The target is a DUF5666 domain-containing protein from Verrucomicrobiota.

Target sequence: MRFRAPLSLRSLSLLALALCSGLLPAAPHDQVVIPPAKTSIYIGNVTLTPGILKRENATYTTSYHAKVFPYFFYNEEGQLSIDFSDEQLAQLQRGERVPFTGTAKNKDGEDRRIEGHVTASAPGATEGTIKVRIFVTKKIELIFNSTYQFKP

Starting minibinder sequence: NDEDDELIKRLLREQLPVVMEYDRKMAELKEKGASEEEKQKLYDEYMKIGKIQKKEMDKVLNA

Folding the sequences together gives this model.
Amino acid sequence: MRFRAPLSLRSLSLLALALCSGLLPAAPHDQVVIPPAKTSIYIGNVTLTPGILKRENATYTTSYHAKVFPYFFYNEEGQLSIDFSDEQLAQLQRGERVPFTGTAKNKDGEDRRIEGHVTASAPGATEGTIKVRIFVTKKIELIFNSTYQFKP
Amino acid sequence: NDEDDELIKRLLREQLPVVMEYDRKMAELKEKGASEEEKQKLYDEYMKIGKIQKKEMDKVLNA
């Protein structure tokens, strides 16, 4: 007489694991971590440090600070906002190079336009490369090459 | 452009003496073991001076 494990018990165990694995409490693209990035400018450098970017209404927002060496009196702090729609997220997940726009507003009330693009390391990857162009004045723009990492 | 780049470089070079004065004074404070409060006061002083230079540069670059 052969013993057979009940199909319903094995199916329930596999179904429970699949349900637990598929029921995440937060959206997979809810947060983005971008490490500090540095760029050289003329006879100095700028280090841009964003906080964790949090998504709401198709927009990622965070605080930032920028450290300018040796001209420390150009240091600034403010808020970043990056517009990034659900369609852009879908394009990114497909491995496409996705352009984006945004703004930075410093504590002195100056607005800075942001343009850039992101590319996932591979289709479906949660990390990749980012290039950010920040327009500081009519005559000065900064270009940062960095990485990003999604966090649930 | 090349003309804007040279203007910006020139303005930044004109600001270097303030930065160098700060670095010299801060090095002196560190050498004599000055407090964090004394170092912060020096930083704040030179931040005010540098902010005036920044505003002047912004006017030139945004004209």

Every structure and binding outcome here is computed rather than measured.

Q: Should I prioritize the variant with Asp4Gln, Gln15Arg and Tyr43Met when choosing which binders to make?

A: No, predicted binding falls sharply, so the starting design remains the baseline. In that design, binder Asp4 rests against target Lys139, and binder Tyr43 against target Phe72. Binder Gln15, on the first helix, nestles among target Tyr71, Phe73 and Tyr74 and hydrogen-bonds to Tyr74. A long, positive arginine may suit that aromatic cluster poorly, but the variant cannot be placed reliably on the target, and any of the swaps could be responsible.

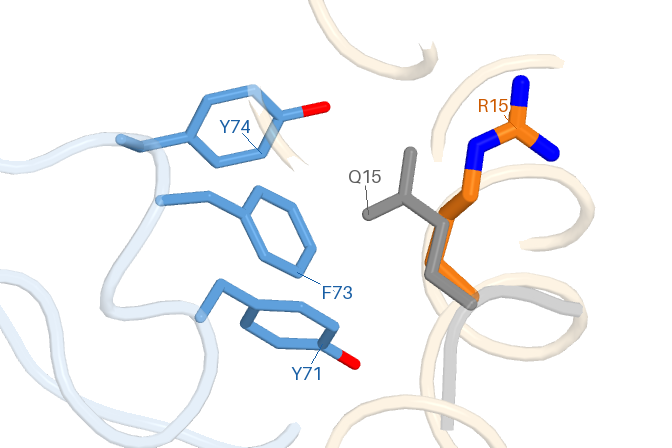
Gln15Arg beside target Tyr71, Phe73 and Tyr74, with the old side chain in gray, the new one in orange and target residues in blue. Only one of the repeated predictions is pictured each time, with dashes for its possible hydrogen bonds; only those that persist from model to model count as bonds in the text.

Q: Is binding enhanced by Leu12Arg, Arg13Asp and Tyr22Trp?

A: No, these first-helix swaps diminish predicted binding. Binder Leu12 fits against target Tyr42, Ile43 and Tyr71, with a backbone hydrogen bond to Tyr71, while arginine offers only a hydrogen bond to the Tyr42 backbone. Binder position 13 loses its glancing contacts, and Trp22 meets target Phe72 as tyrosine does. The lost hydrophobic packing at position 12 is a plausible cause, though it is not tested alone.

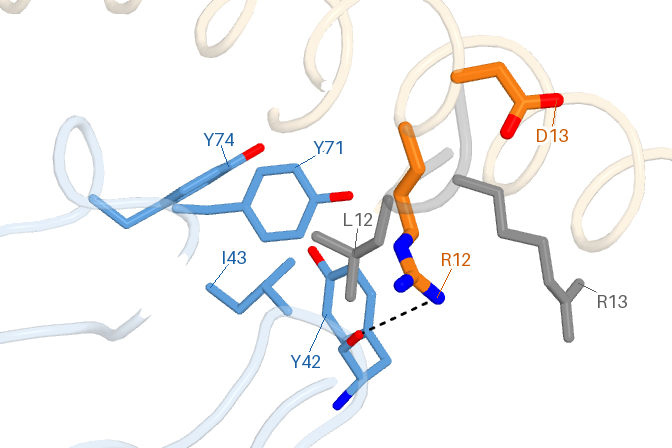
Leu12Arg and Arg13Asp with target Tyr42, Ile43, Tyr71 and Tyr74.

Q: Would a variant with Leu12Gln, Lys51Tyr and Leu61Phe be preferred over the baseline?

A: No, the baseline is predicted to bind far better. Besides making Leu12 polar, this variant alters the binder's second helix, where Lys51 hydrogen-bonds to the backbone of target Phe73 and Leu61 leans on target Lys139 and Ile140. No dependable bound arrangement emerges, so there are no new contacts to show which swap matters.

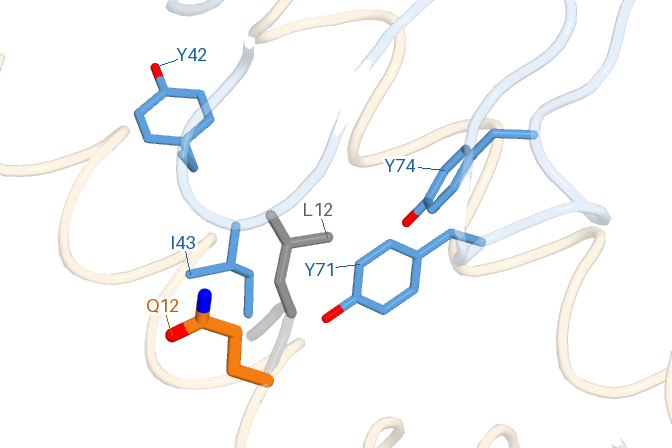
Leu12Gln overlaid on the baseline's pose, with target Tyr42, Ile43, Tyr71 and Tyr74.

Q: What is the impact of Val19Tyr on binding strength?

A: Predicted binding strength decreases. Binder Val19, on the first helix, touches target Pro70, Tyr71 and Phe73. Tyrosine keeps those partners and adds Phe72. Some contacts appear elsewhere too, but binder Asp5 and Ile8 lose their packing against target Tyr42, as binder Gln15 does against target Phe73. The larger ring may nudge the helix out of a fit that compact valine allows.

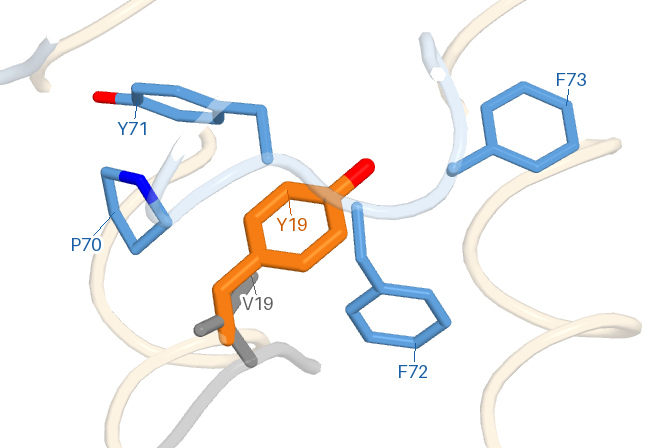
Val19Tyr with target Pro70, Tyr71, Phe72 and Phe73.

Q: What's the binding verdict on Met57Ala?

A: Favorable: predicted binding is stronger, and this variant becomes the baseline. Methionine and alanine both just graze target Tyr74 from the second helix. Elsewhere, binder Leu7 gains contact with target Lys139, while binder Leu12 and Leu16 ease away from target Ile43 and Tyr71, respectively. The contacts don't explain the gain, though alanine's preference for helices may help.

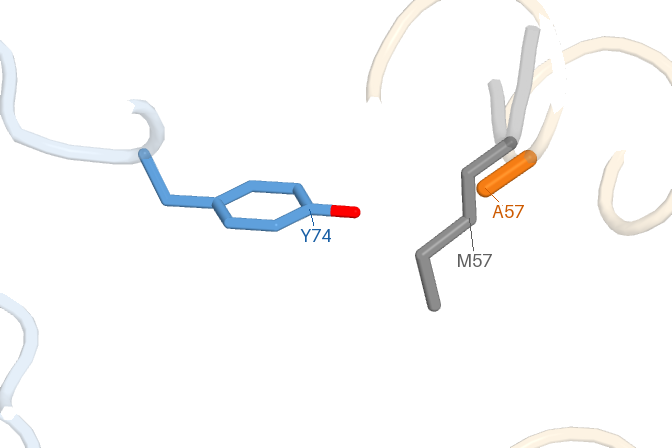
Met57Ala beside target Tyr74.

Q: Does Arg13Tyr make this a better or a worse binder?

A: Neither; predicted binding stays comparable, and the swap is not kept. Arginine and tyrosine both only brush target Tyr71 from the first helix, so exchanging a charge for a ring seems to matter little here.

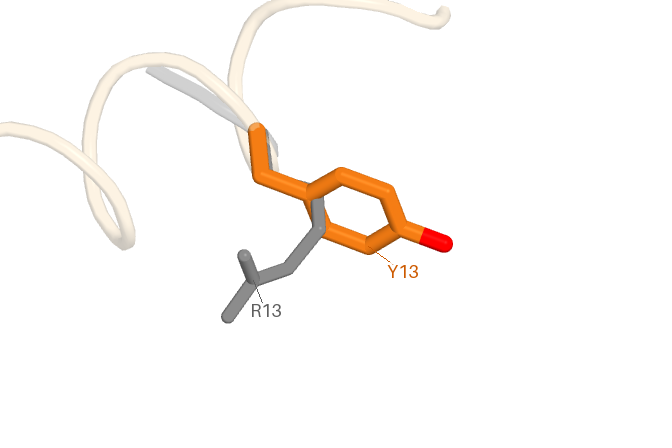
A close-up of Arg13Tyr on the binder.

Q: Should I prioritize the combination of Ala27Arg, Asp58Lys and Lys59Glu?

A: Yes, predicted binding rises, and all three swaps join the baseline. On the second helix, binder Asp58 holds a negative charge near the equally negative target Glu110. Lysine turns that repulsion into a salt bridge. Binder Leu61 also gains a backbone hydrogen bond to target Lys139, while binder Leu7 loses its packing there. Positions 27 and 59 have no lasting target contact before or after, so the charge reversal at 58 is the likeliest explanation, although no variant isolates it.

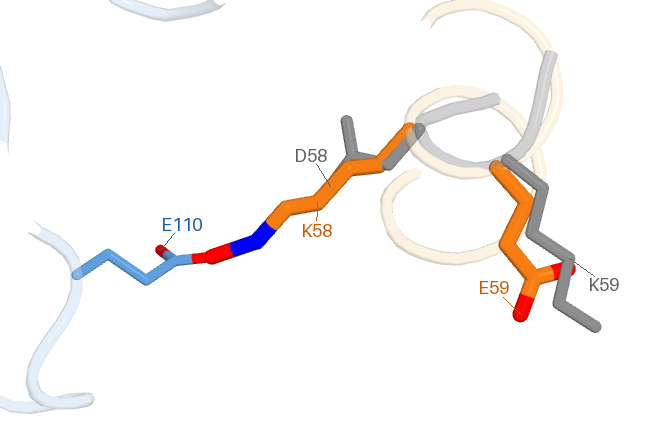
Asp58Lys and Lys59Glu with target Glu110.

Q: Is binding enhanced by Gly50Glu?

A: No, predicted binding is greatly diminished. Binder Gly50, on the second helix, hardly reaches target Phe73. Glutamate lies against that ring, and the backbone hydrogen bond between binder Leu61 and target Lys139 disappears. A carboxylate pressed onto a nonpolar ring probably pays for shedding water and gets little in return.

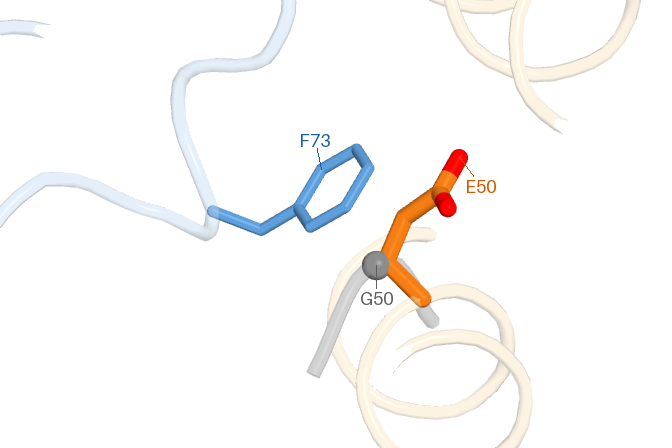
Gly50Glu beside target Phe73.

Q: Would a variant with Leu7Phe, Gln15Arg and Tyr46Glu be preferred over the baseline?

A: No, the baseline is expected to bind far better. Binder Leu7 and Tyr46 only skim target Lys139 and Phe72, respectively, whereas binder Gln15 is closely engaged with the aromatic cluster. The variant's position on the target is too uncertain to read contacts from. Both variants carrying Gln15Arg share that problem, which casts suspicion on the arginine without proving it responsible.

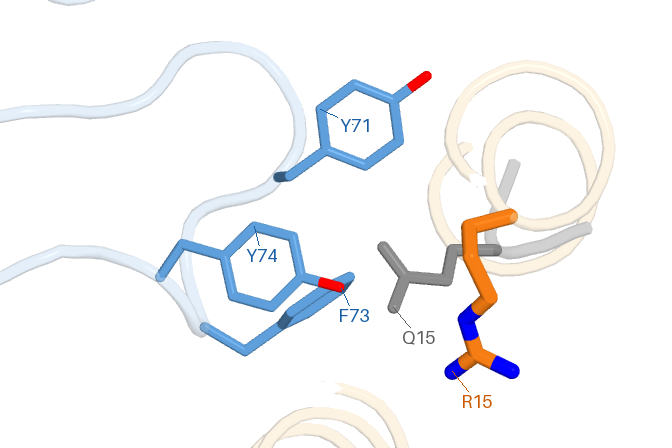
Gln15Arg with target Tyr71, Phe73 and Tyr74.

Q: How does Gln40Lys affect binding strength?

A: Computed binding is essentially unaffected, and the baseline stands. Neither side chain at this second-helix position stays in touch with the target. Around target Tyr42, binder Arg13 gains a hydrogen bond while binder Asp5 loses one and Ile8 loses its packing, suggesting that this tyrosine can be held in more than one way.

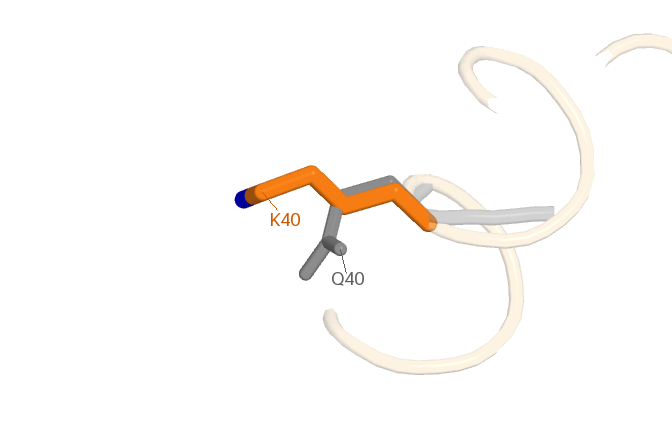
A close-up of Gln40Lys on the binder.

Q: What's the verdict on Gln15Trp with Tyr43Leu?

A: Unfavorable: predicted binding is much weaker. Tryptophan still touches target Tyr71 and Tyr74, but lacks glutamine's contact with Phe73 and its hydrogen bond to Tyr74. Binder Leu43 keeps the contact with target Phe72, while binder Asp5 and Ile8 lose interactions with target Tyr42. The bulky ring at position 15 looks like the main problem, though the swaps cannot be separated.

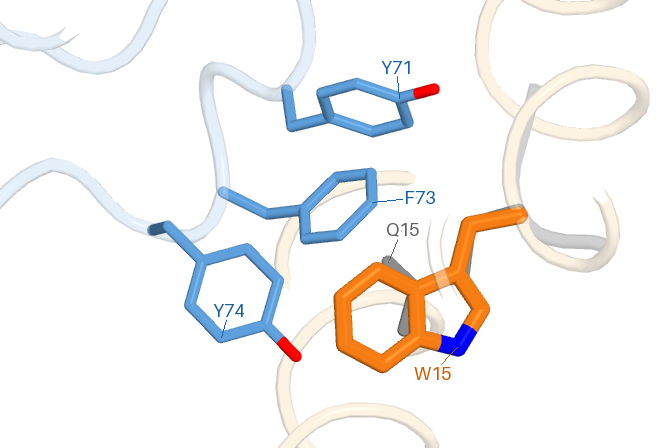
Gln15Trp with target Tyr71, Phe73 and Tyr74.

Q: Do Gly50Phe and Gln53Met make this a better or a worse binder?

A: A better binder, by prediction, and both swaps enter the baseline. Where glycine scarcely reaches target Phe73, phenylalanine settles against both Phe72 and Phe73. Binder position 53 only grazes target Phe73 either way. Binder Lys54 gains a hydrogen bond to that residue's backbone and binder Leu7 returns to target Lys139, although some other contacts with target Tyr42 and Phe72 go.

Position 50 is the likelier contributor, though the swaps arrive together. The contrast with Gly50Glu suggests that filling this space helps when the side chain matches its nonpolar, aromatic neighbors.

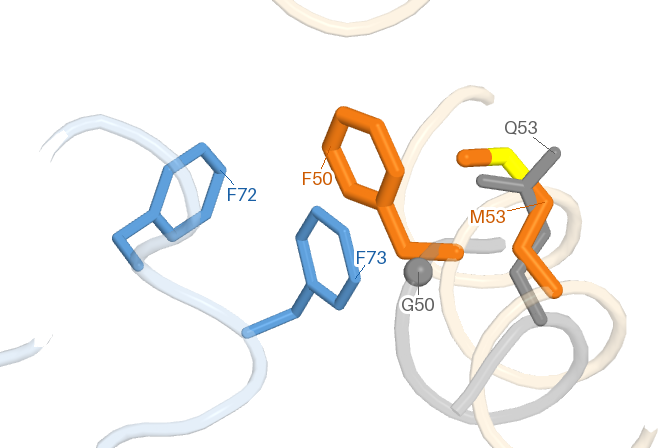
Gly50Phe and Gln53Met with target Phe72 and Phe73.

Q: Should I prioritize the variant with Gln15Glu, Ile52Arg and Lys55Glu?

A: There is no particular reason to; predicted binding is about the same, so the baseline stays. Glutamate at position 15 preserves the packing against target Tyr71, Phe73 and Tyr74, along with the hydrogen bond to Tyr74. Binder positions 52 and 55, on the second helix, make no consistent target contact in either design.

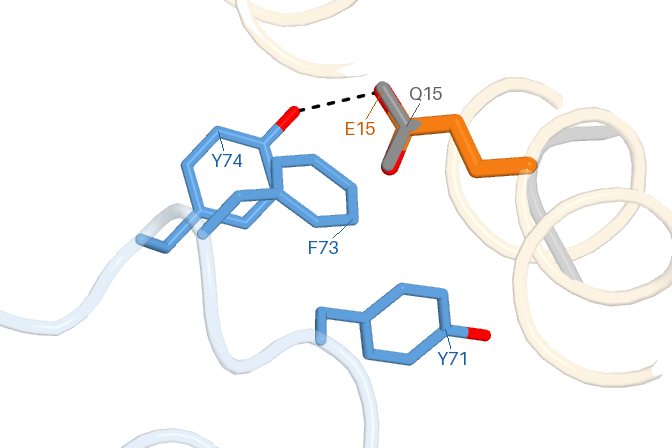
Gln15Glu with target Tyr71, Phe73 and Tyr74.

Q: Is binding enhanced by Gln15Glu on its own?

A: No, predicted binding is essentially unaltered, and glutamine stays. The contacts at position 15 again survive, while binder Leu16 replaces Val19 against target Tyr71. Glutamate has nearly glutamine's shape and can also accept a hydrogen bond from a tyrosine hydroxyl. Arginine and tryptophan side chains share neither trait, which may explain why their variants fare so differently.

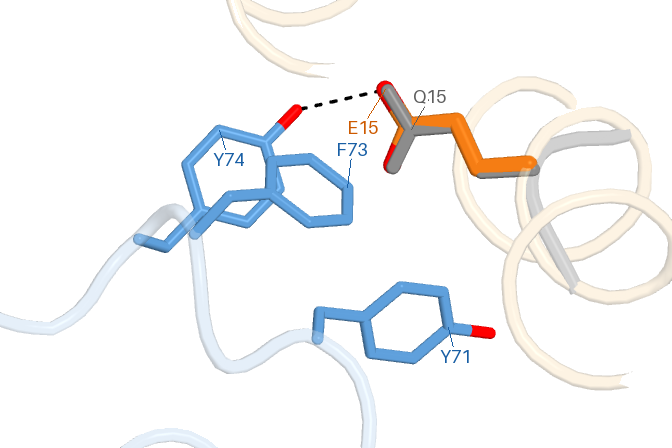
The single swap Gln15Glu among target Tyr71, Phe73 and Tyr74.

Q: Would the Asp23Ser variant be preferred over the baseline?

A: No; neither is predicted to bind better, so the swap is left behind. It removes a negative charge from the first helix, at a spot where neither aspartate nor serine steadily engages the target.

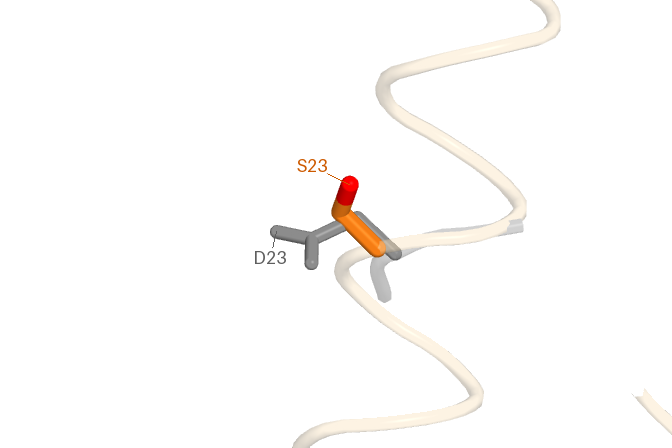
A close-up of Asp23Ser on the binder.

Q: What is the impact of Lys9Leu, Tyr22Trp and Leu61Glu?

A: Modelled binding strength decreases. Binder positions 9 and 22 keep their respective contacts with target Tyr42 and Phe72. Binder Leu61, however, lies against both target Lys139 and Ile140, and glutamate retains only Ile140. Binder Leu16 and Val19 also lose packing against target Ile43 and Tyr71, respectively. An acid near a lysine might look attractive, but no salt bridge appears. This patch probably prefers a nonpolar partner, although the other swaps may contribute.

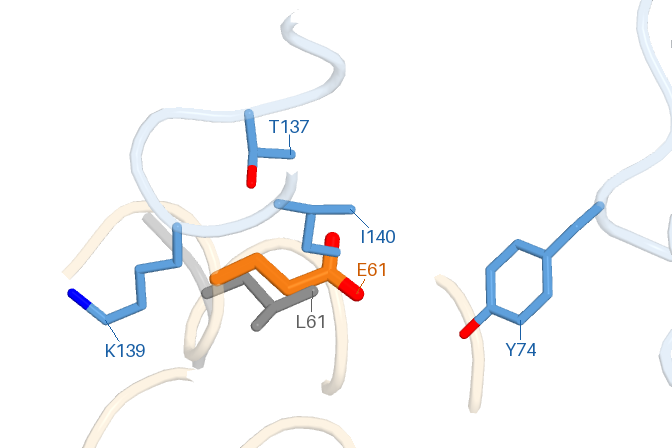
Leu61Glu with target Tyr74, Thr137, Lys139 and Ile140.

Q: What's the verdict on Lys9Gln, Arg13Tyr and Lys54Arg?

A: Indifferent: predicted binding shows no real change, and none is carried forward. Binder position 9 still touches target Tyr42. Binder Arg13 now packs against and hydrogen-bonds to that same residue, and its replacement rests on target Ile43 instead. Binder Arg54 keeps lysine's hydrogen bond to the target Phe73 backbone and its contact with Tyr74, adding packing against Phe73. These changes may be minor, or may offset one another.

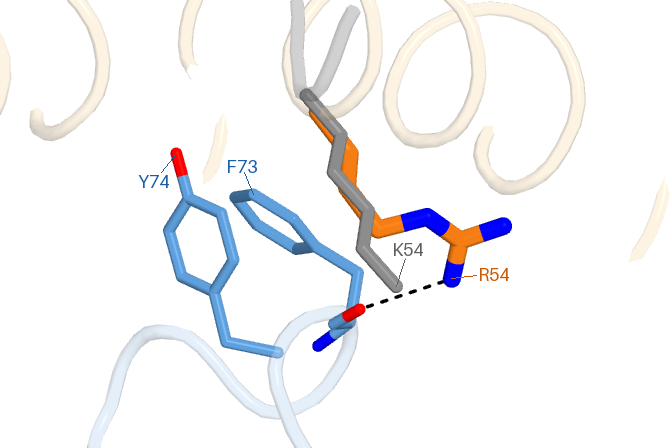
Lys54Arg with target Phe73 and Tyr74.

Q: Do Tyr22Trp and Lys58Arg make this a better or a worse binder?

A: Neither; predicted binding stays comparable, and the baseline holds. Tryptophan, like tyrosine, offers a ring to target Phe72, and arginine, like lysine, forms a salt bridge with target Glu110. The tolerance for Trp22 here hints that the earlier losses involving it come from its companion swaps.

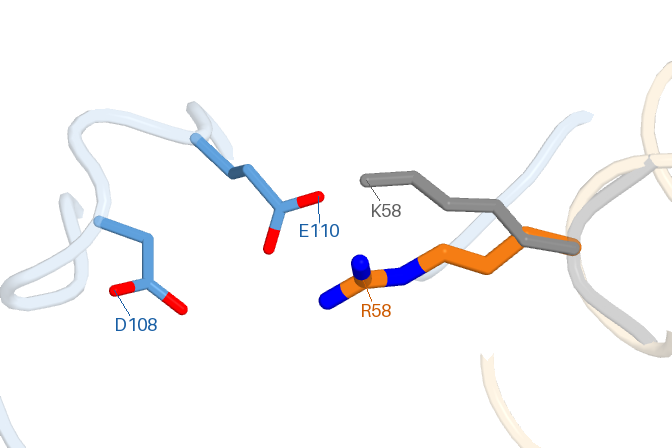
Lys58Arg with target Asp108 and Glu110.

Q: Should I prioritize Glu45Arg?

A: Not especially; predicted binding is about unchanged, and the swap is not kept. Neither residue at this second-helix position has a regular partner on the target, so the reversed charge presumably has little to act on.

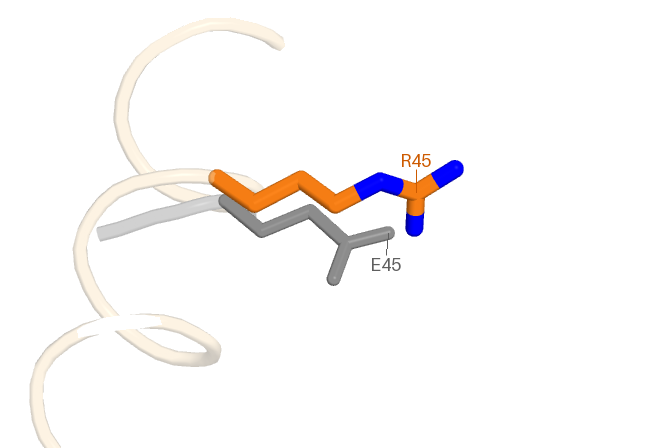
A close-up of Glu45Arg on the binder.

The best design overall carries Ala27Arg, Gly50Phe, Gln53Met, Met57Ala, Asp58Lys and Lys59Glu. It is predicted to bind far better than the starting design, and its interface is modelled with confidence.

Final sequence: NDEDDELIKRLLREQLPVVMEYDRKMRELKEKGASEEEKQKLYDEYMKIFKIMKKEAKEVLNA

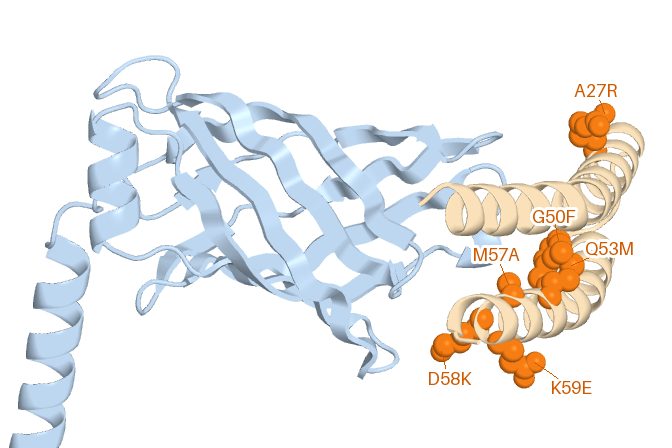
The whole final complex, with the target in pale blue, the binder in pale orange and side chains that differ from the start as orange spheres.

The predictions favor a binder that covers the target's aromatic stretch, Tyr71 through Tyr74, with mostly nonpolar side chains of suitable size. On the binder's first helix, that means leucine at 12 against target Tyr42 and Tyr71, compact valine at 19, and tyrosine or tryptophan at 22 against target Phe72. Position 15 is a polar exception, where glutamine or glutamate fits among the rings and hydrogen-bonds to target Tyr74.

On the second helix, the favored design sets Met47 against target Phe72 and a phenylalanine at 50 against target Phe72 and Phe73. Lysine or arginine serves at 54 to reach the target backbone, and at 58 to pair with target Glu110. Alanine is preferred to methionine at 57, and leucine at 61 covers target Lys139 and Ile140. Several of these preferences are inferred from grouped swaps, while the single swaps at 13, 23, 40 and 45 make little predicted difference.

The predictions argue most directly against glutamate at binder position 50 and tyrosine at 19. With less certainty, they also discourage arginine or tryptophan at 15, polar replacements for the leucines at 12 and 61, and a negative charge facing target Glu110.